A tryptophan set in a strand, with aliphatic side chains and an aspartate-bearing loop nearby, marked the site addressed here. The target was a DUF4367 domain-containing protein from Bacillota, possibly a single domain of it, and the binder was a nanobody. No binder was made or tested, and all structures and binding effects were computed.

Target sequence: MGTYVEKPSLKVDWEQYADHATNDSMVKRGINQEMVDSYVANGKALSQGNGKYAFVSRDGVAVVTSNGKLVTTWSSANFDANMLEIVDKLFGKGK

Starting nanobody: QVQLVESGGGLVQPGRSLRLSCAASGYTDSDFQMAWYRQAPGKQRELVASIFFGIYTYYADSVKGRFTISRDNGKNTVYLQMNSLKPEDTAVYYCNVDPGRYWGQGTQVTVSS

The two are predicted to dock like this:
């Protein structure tokens, strides 16, 4: 289970949801809003049907609620072997 | 502040089983990434098992078919069921939550005849 889904029209709402948890994960990892927006724009969406989406791109992951709140994010510098395999499946290793 | 507490380690004979637990406090029931790493004396820390978004699992080749990573849906707890333990599994096992960010103190697993 755990499924690639049709990508929702979803962006992080930086004006409404700039809470401390979002800032903490971004600051500690050197990730700015442009990078997060890139992960969402270029990523493929994964969902468990719980109102959260993981946008997975080659450069990073952003986990966002259906109403635009960033839950967490990390860049490819923090990908483990699991994430590398997931990215290869989503984007193709050569293509 | 997120705190991780590992438990379940110990000294066991080859072929036996252990179940490691990692309880996270101050962390929501997020479906992010949780992982178990291990480090044997004189070696680098290595990934043992990882679970992403509550569903995608990965296992190191050396533990496939013997170890199972899982999560408790109602609690921020991740488990590592370790079956058919071998002396080569001897290490300190570390829980990682939110890739590379939060680590537990480690729990020792020693497999010796």

Numbering ran sequentially along each chain. Each round made replacements in the parent, the best design up to that point.

Round 1 made p.Ser30Gly+p.Phe52Ile+p.Tyr56Asp+p.Tyr102Met. All told, the variant was predicted to bind much more weakly, with no reliable pose. In the parent's CDR2, Phe52 had lain against target Leu46, Val56, Trp74, Met83 and Ile86, and Tyr56 against target Gly2, Leu46 and Ile86. Removing both rings and bringing a charge to this greasy surface probably mattered more than changing binder positions 30 and 102, which lacked steady contacts.

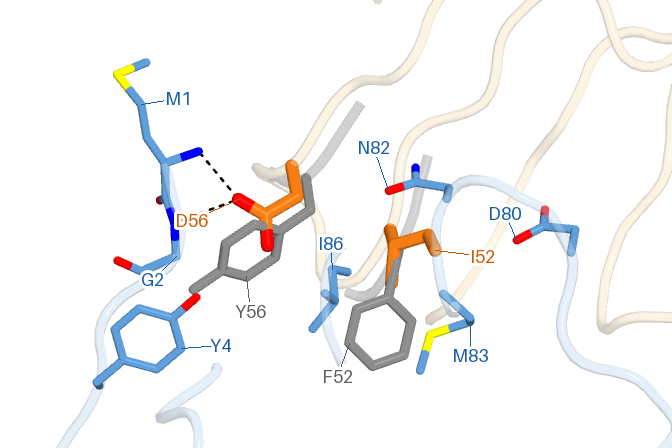
Close-up of p.Phe52Ile+p.Tyr56Asp, old side chains gray and new ones orange, with target residues including Gly2, Met83 and Ile86 in blue. In every panel, a dashed line is a polar contact in that particular model; a bond that most other predictions lack is treated as absent in the text.

Round 2 made p.Gln33Ile+p.Ile55Leu+p.Tyr56Glu, and the modelled guess was that this weakened binding. Ile33 in CDR1 still touched target Trp74 but could not keep the glutamine's hydrogen bond to target Asp80. Leu55 added contacts and Glu56 paired with target Lys89, apparently too little to repay that bond and the tyrosine's hold on target Gly2 and Leu46.

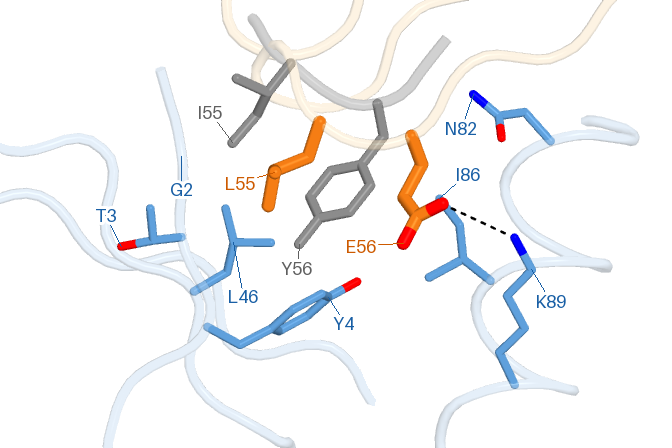
Close-up of p.Ile55Leu+p.Tyr56Glu with target Gly2, Leu46, Ile86 and Lys89.

Round 3 tried p.Phe53Leu+p.Ile55Val+p.Tyr56Pro; predicted binding dropped steeply, and the complex could not be placed with confidence. Binder Phe53 had covered target Leu46, Gln48 and Ala54, while Ile55 had touched only target Gly2. Proline was the chief suspect, since it removed the ring of binder Tyr56 and constrained a backbone that had bonded to target Asn82.

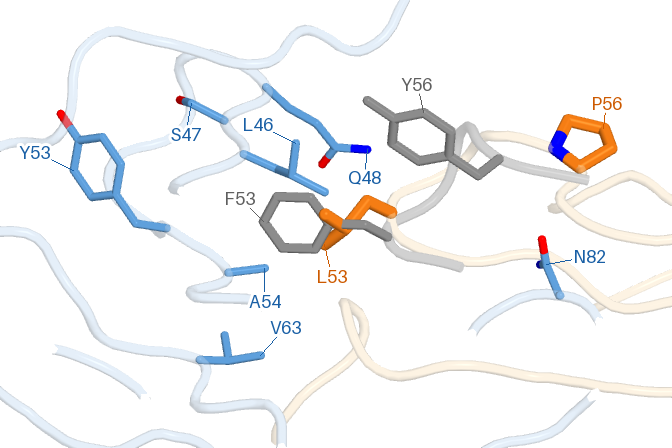
Close-up of p.Phe53Leu+p.Tyr56Pro, laid onto the parent's pose, with target Leu46, Gln48 and Asn82.

In round 4, computed binding after p.Asp31Lys+p.Asp98Asn was far weaker, without a dependable pose. Asp98 in CDR3 had formed a salt bridge with target Arg29, which neutral asparagine could not reproduce. Binder Asp31 had no steady partner, but a lysine there may have been repelled by target Lys52.

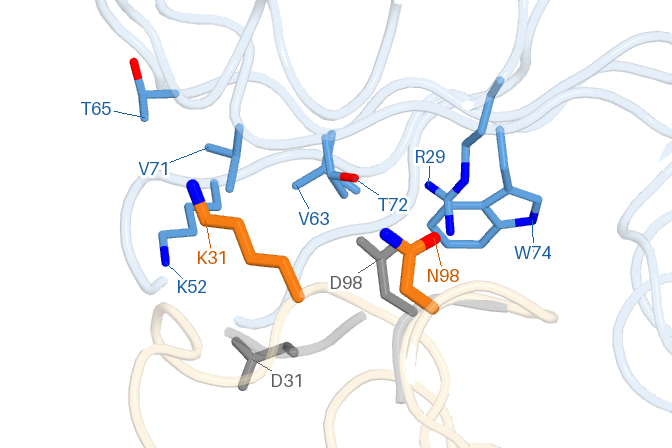
Close-up of p.Asp31Lys+p.Asp98Asn, laid onto the parent's pose, with target Arg29, Lys52 and Thr72.

Following p.Asp29Asn+p.Tyr56Ile+p.Tyr58Ile+p.Pro99Glu in round 5, predicted binding was greatly reduced, and no convincing pose emerged. Binder Asp29 had only grazed the target, but Tyr58 had rested on target Ala81, Asn82 and Glu85, and Pro99 on target Trp74. Losing both CDR2 tyrosines while putting a charge beside the tryptophan plausibly undid the fit.

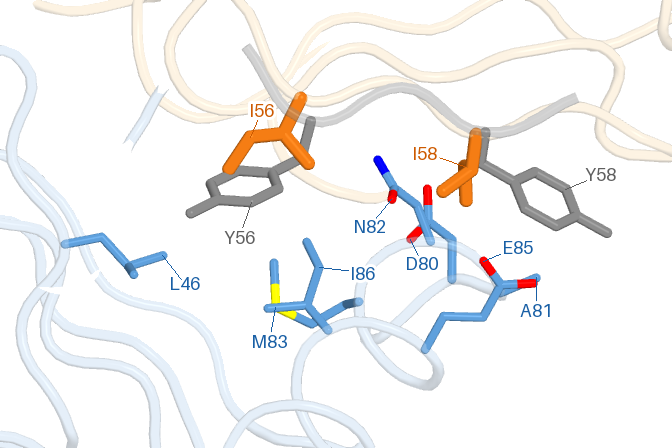
Close-up of p.Tyr56Ile+p.Tyr58Ile, laid onto the parent's pose, with target Asn82, Glu85 and Ile86.

Round 6 made p.Gln33Tyr+p.Arg101Tyr. All told, the variant was predicted to bind more strongly, and it became the parent. Binder Tyr33 kept the hydrogen bond to target Asp80 and packed against both that residue and Trp74. Arg101 in CDR3 had paired with target Asp24 but sat near the like charges of target Lys28 and Arg29. Tyrosine gave up the salt bridge, lay along Arg29 and bonded to target Asn78. Added packing and relief of repulsion may both have helped.

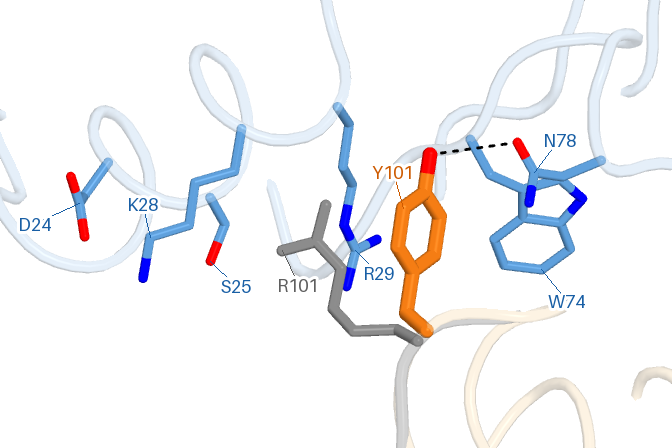
Close-up of p.Arg101Tyr with target Asp24, Lys28, Arg29 and Asn78.

Round 7 made p.Asp29Ile+p.Ile55Thr+p.Tyr58Thr+p.Gly100Val, and the computed guess was much weaker binding, with the pose left uncertain. Threonine was probably too short to replace binder Tyr58 over target Ala81, Asn82 and Glu85. The other positions had made modest contacts, although valine in place of glycine could also have strained CDR3.

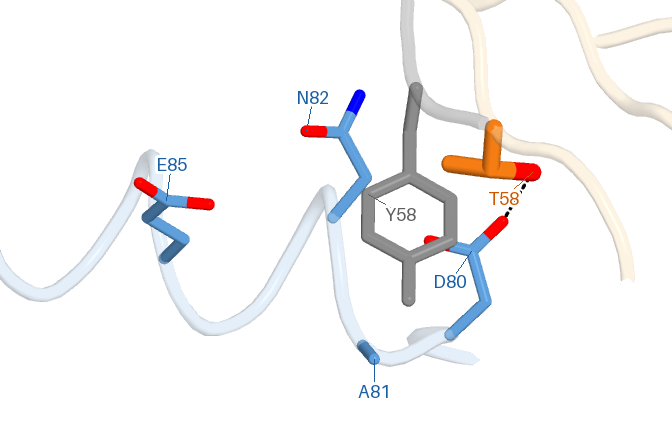
Close-up of p.Tyr58Thr with target Ala81, Asn82 and Glu85.

Round 8 tried p.Ser30Ile+p.Pro99Ala; binding dropped, per the model. Binder position 30 had no steady contact before or after. Ala99 still touched target Trp74, but its backbone bonded to target Arg29 instead of Asn78, and binder Tyr101 also left Asn78. The smaller side chain seemed to support the loop less well.

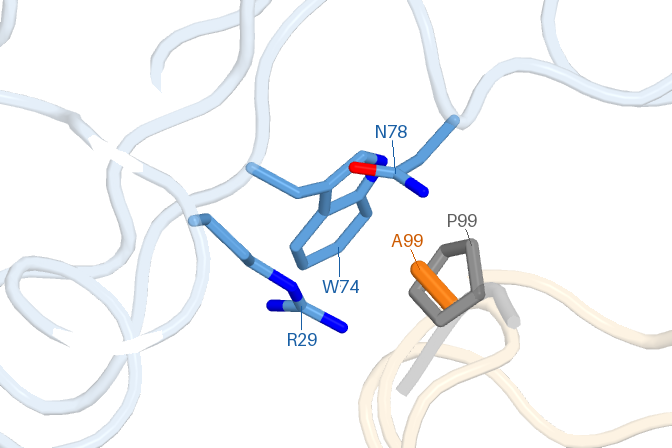
Close-up of p.Pro99Ala with target Arg29, Trp74 and Asn78.

In round 9, predicted binding after p.Asp29His+p.Phe32Leu+p.Phe53Leu was stronger, and all were carried forward. Where aspartate had only brushed target Lys52, His29 hydrogen-bonded to it and packed against target Val71. Binder Leu32 kept target Val63 but withdrew from Lys52, perhaps making room for binder Asp31, which now formed a salt bridge with that lysine and bonded to target Asn50. Binder Leu53 preserved most of the phenylalanine's contacts, including the backbone bond to target Gln48, suggesting that this replacement had not been the main trouble in round 3.

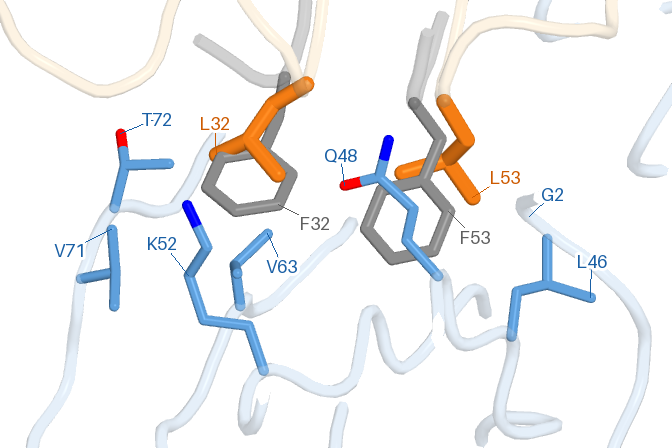
Close-up of p.Phe32Leu+p.Phe53Leu with target Leu46, Gln48, Lys52 and Val63.

Following p.Ser30Ile+p.Met34Ala+p.Ile55Val+p.Pro99Met in round 10, modelled binding was enhanced, and the variant became the parent. Binder positions 30 and 34 made no steady contact either way, and Val55 merely skimmed the target. Met99 retained the proline's contact with target Trp74 and also packed against Asn78, Phe79, Asp80 and Met83. A long, flexible, nonpolar chain filling that space was the likeliest explanation, though it was never tried alone.

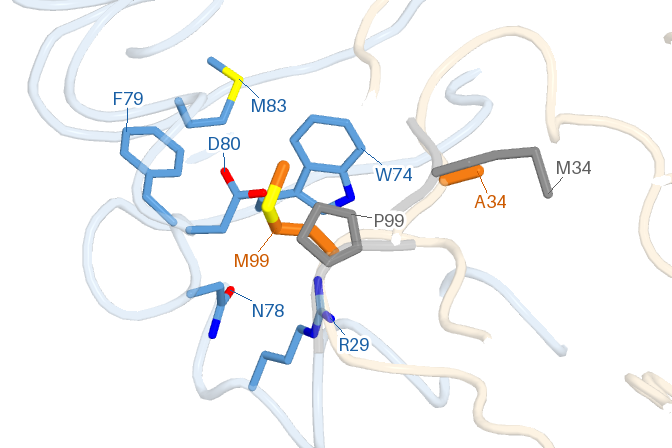
Close-up of p.Met34Ala+p.Pro99Met with target Trp74, Asn78, Phe79 and Met83.

Round 11 made p.Tyr33Ile+p.Asp98Val. All told, the variant was expected to bind far more weakly, and no trustworthy pose was found. Binder Tyr33 had hydrogen-bonded to target Asp80, and Asp98 to target Thr72 and Trp74. Hydrocarbon side chains could not replace those bonds and may have left polar target groups unsatisfied.

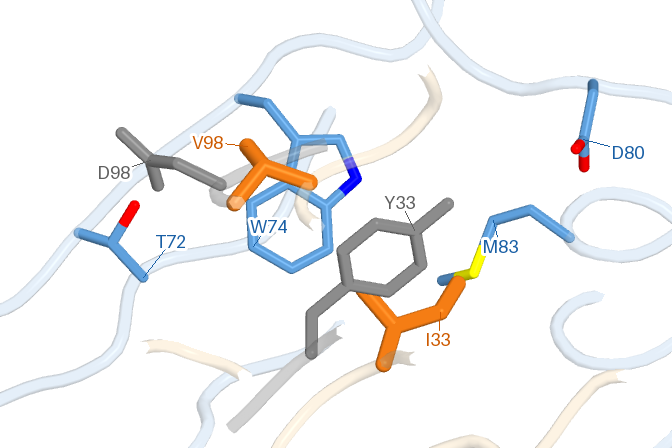
Close-up of p.Tyr33Ile+p.Asp98Val with target Thr72, Trp74 and Asp80.

Round 12 made p.Asp31Asn+p.Tyr101Arg, and the model's guess was that this weakened binding. Binder Asn31 lost both the salt bridge to target Lys52 and the bond to target Asn50. Arg101 regained target Asp24 but gave up the tyrosine's packing along Lys28 and Arg29. Both replacements made the binder more positive near basic target residues, a likely disadvantage.

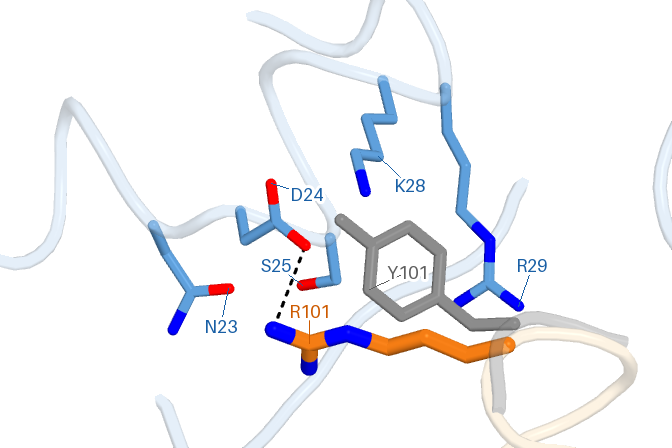
Close-up of p.Tyr101Arg with target Asp24, Lys28 and Arg29.

Round 13 tried p.Tyr33Thr+p.Ser50Asn+p.Ile51Ser+p.Leu53His; predicted binding fell sharply. Binder Thr33 no longer reached target Asp80, and Asn50 in CDR2 lost the serine's bonds to target Asp80 and Asn82. Framework Leu47 left Asp80 too, so the grip on that loop appeared to have unravelled. Binder His53 held target Gln48 but lost Leu46, while position 51 had hardly been involved.

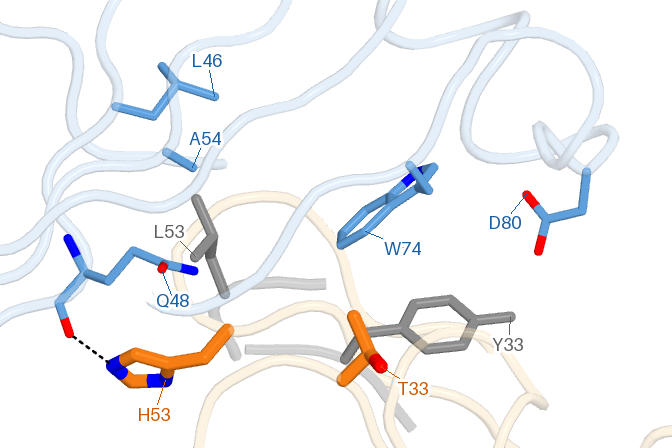
Close-up of p.Tyr33Thr+p.Leu53His with target Leu46, Gln48, Trp74 and Asp80.

In round 14, computed binding after p.Tyr33Trp+p.Leu53Asp+p.Tyr101Leu+p.Tyr102His was weaker. Binder Trp33 kept the tyrosine's contacts, and position 102 had little to lose, so the cost probably lay elsewhere. Asp53 bonded to target Gln48 but abandoned the nonpolar Leu46, and binder Leu101 scarcely reached target Ser25, Lys28 and Arg29.

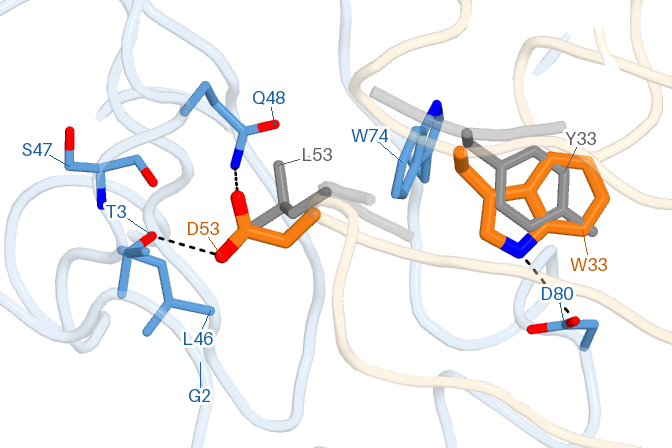
Close-up of p.Tyr33Trp+p.Leu53Asp with target Leu46, Gln48, Trp74 and Asp80.

Following p.Phe52Met+p.Thr57Ile+p.Tyr58Leu+p.Gly100Phe in round 15, predicted binding was reduced. Binder Met52 stayed on target Trp74, Met83 and Ile86 but lost Val56. Binder Ile57 remained marginal, Leu58 kept the tyrosine's partners, and Phe100 gained target Asn78 and Asp80. Binder Asp31 and Leu47 each lost a contact, but these mixed changes did not clearly explain the result.

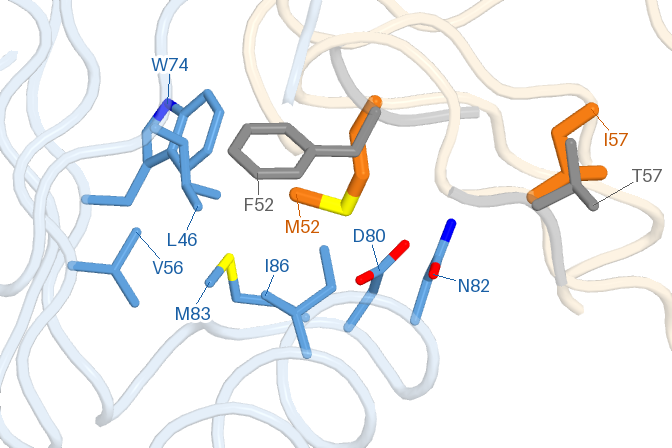
Close-up of p.Phe52Met+p.Thr57Ile with target Val56, Trp74, Met83 and Ile86.

Round 16 made p.Tyr33Gln+p.Val55Phe+p.Tyr56Phe+p.Met99Ala. All told, the variant was modelled as binding much more weakly. Binder Gln33 missed target Asp80, and Ala99 vacated the space along target Asn78 to Met83. Lacking a hydroxyl, binder Phe56 lost the bond to the backbone of target Gly2. New packing by Phe55 on target Met1 and Gly2 apparently could not compensate.

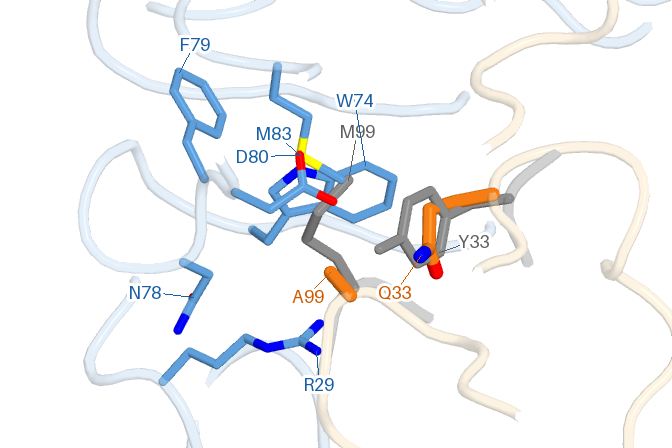
Close-up of p.Tyr33Gln+p.Met99Ala with target Trp74, Asn78, Asp80 and Met83.

Round 17 made p.Leu53Val+p.Val55Pro, and the computed guess was weaker binding. Binder Val53 still packed against target Leu46 and Gln48 but lost the backbone bond to Gln48, and Pro55 was as peripheral as the valine before it. Binder Tyr33 and Asp98 both lost contact with target Trp74, suggesting that a reshaped CDR2 had shifted the fit.

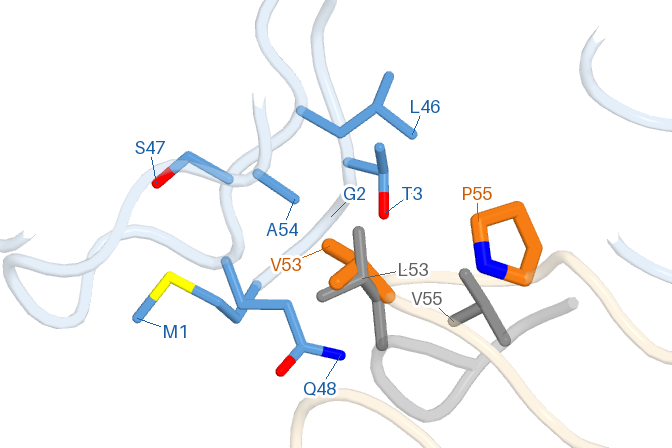
Close-up of p.Leu53Val+p.Val55Pro with target Thr3, Leu46 and Gln48.

The best design overall came from round 10 and included the replacements of rounds 6 and 9. It was predicted to bind far more strongly than the start, with a confidently modelled interface.

Final nanobody: QVQLVESGGGLVQPGRSLRLSCAASGYTHIDLYAAWYRQAPGKQRELVASIFLGVYTYYADSVKGRFTISRDNGKNTVYLQMNSLKPEDTAVYYCNVDMGYYWGQGTQVTVSS

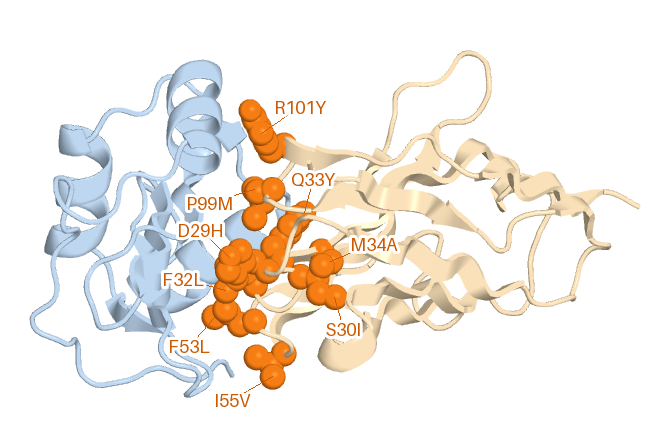
The whole final complex, target pale blue and binder pale orange, with side chains that differ from the start as orange spheres.

Because replacements always came in groups, the lessons for single positions remained inferences. The predictions favored large side chains over the nonpolar surface around target Trp74, Met83, Ile86 and Leu46, supplied by binder Phe52, Tyr56 and Met99, with Leu53 and Tyr58 alongside. They favored hydrogen-bond donors at target Asp80, namely binder Tyr33 and Ser50, and binder Asp98 beside target Thr72 and Trp74. The basic edges were best met by binder His29 and Asp31 at target Lys52, with the compact Leu32 nearby, and by neutral Tyr101 along target Lys28 and Arg29.

The predictions argued against positive charge at binder positions 31 and 101, acids at 53 and 56, alanine at 99, proline at 55 or 56, and the loss of hydrogen bonding at 33, 50 or 98.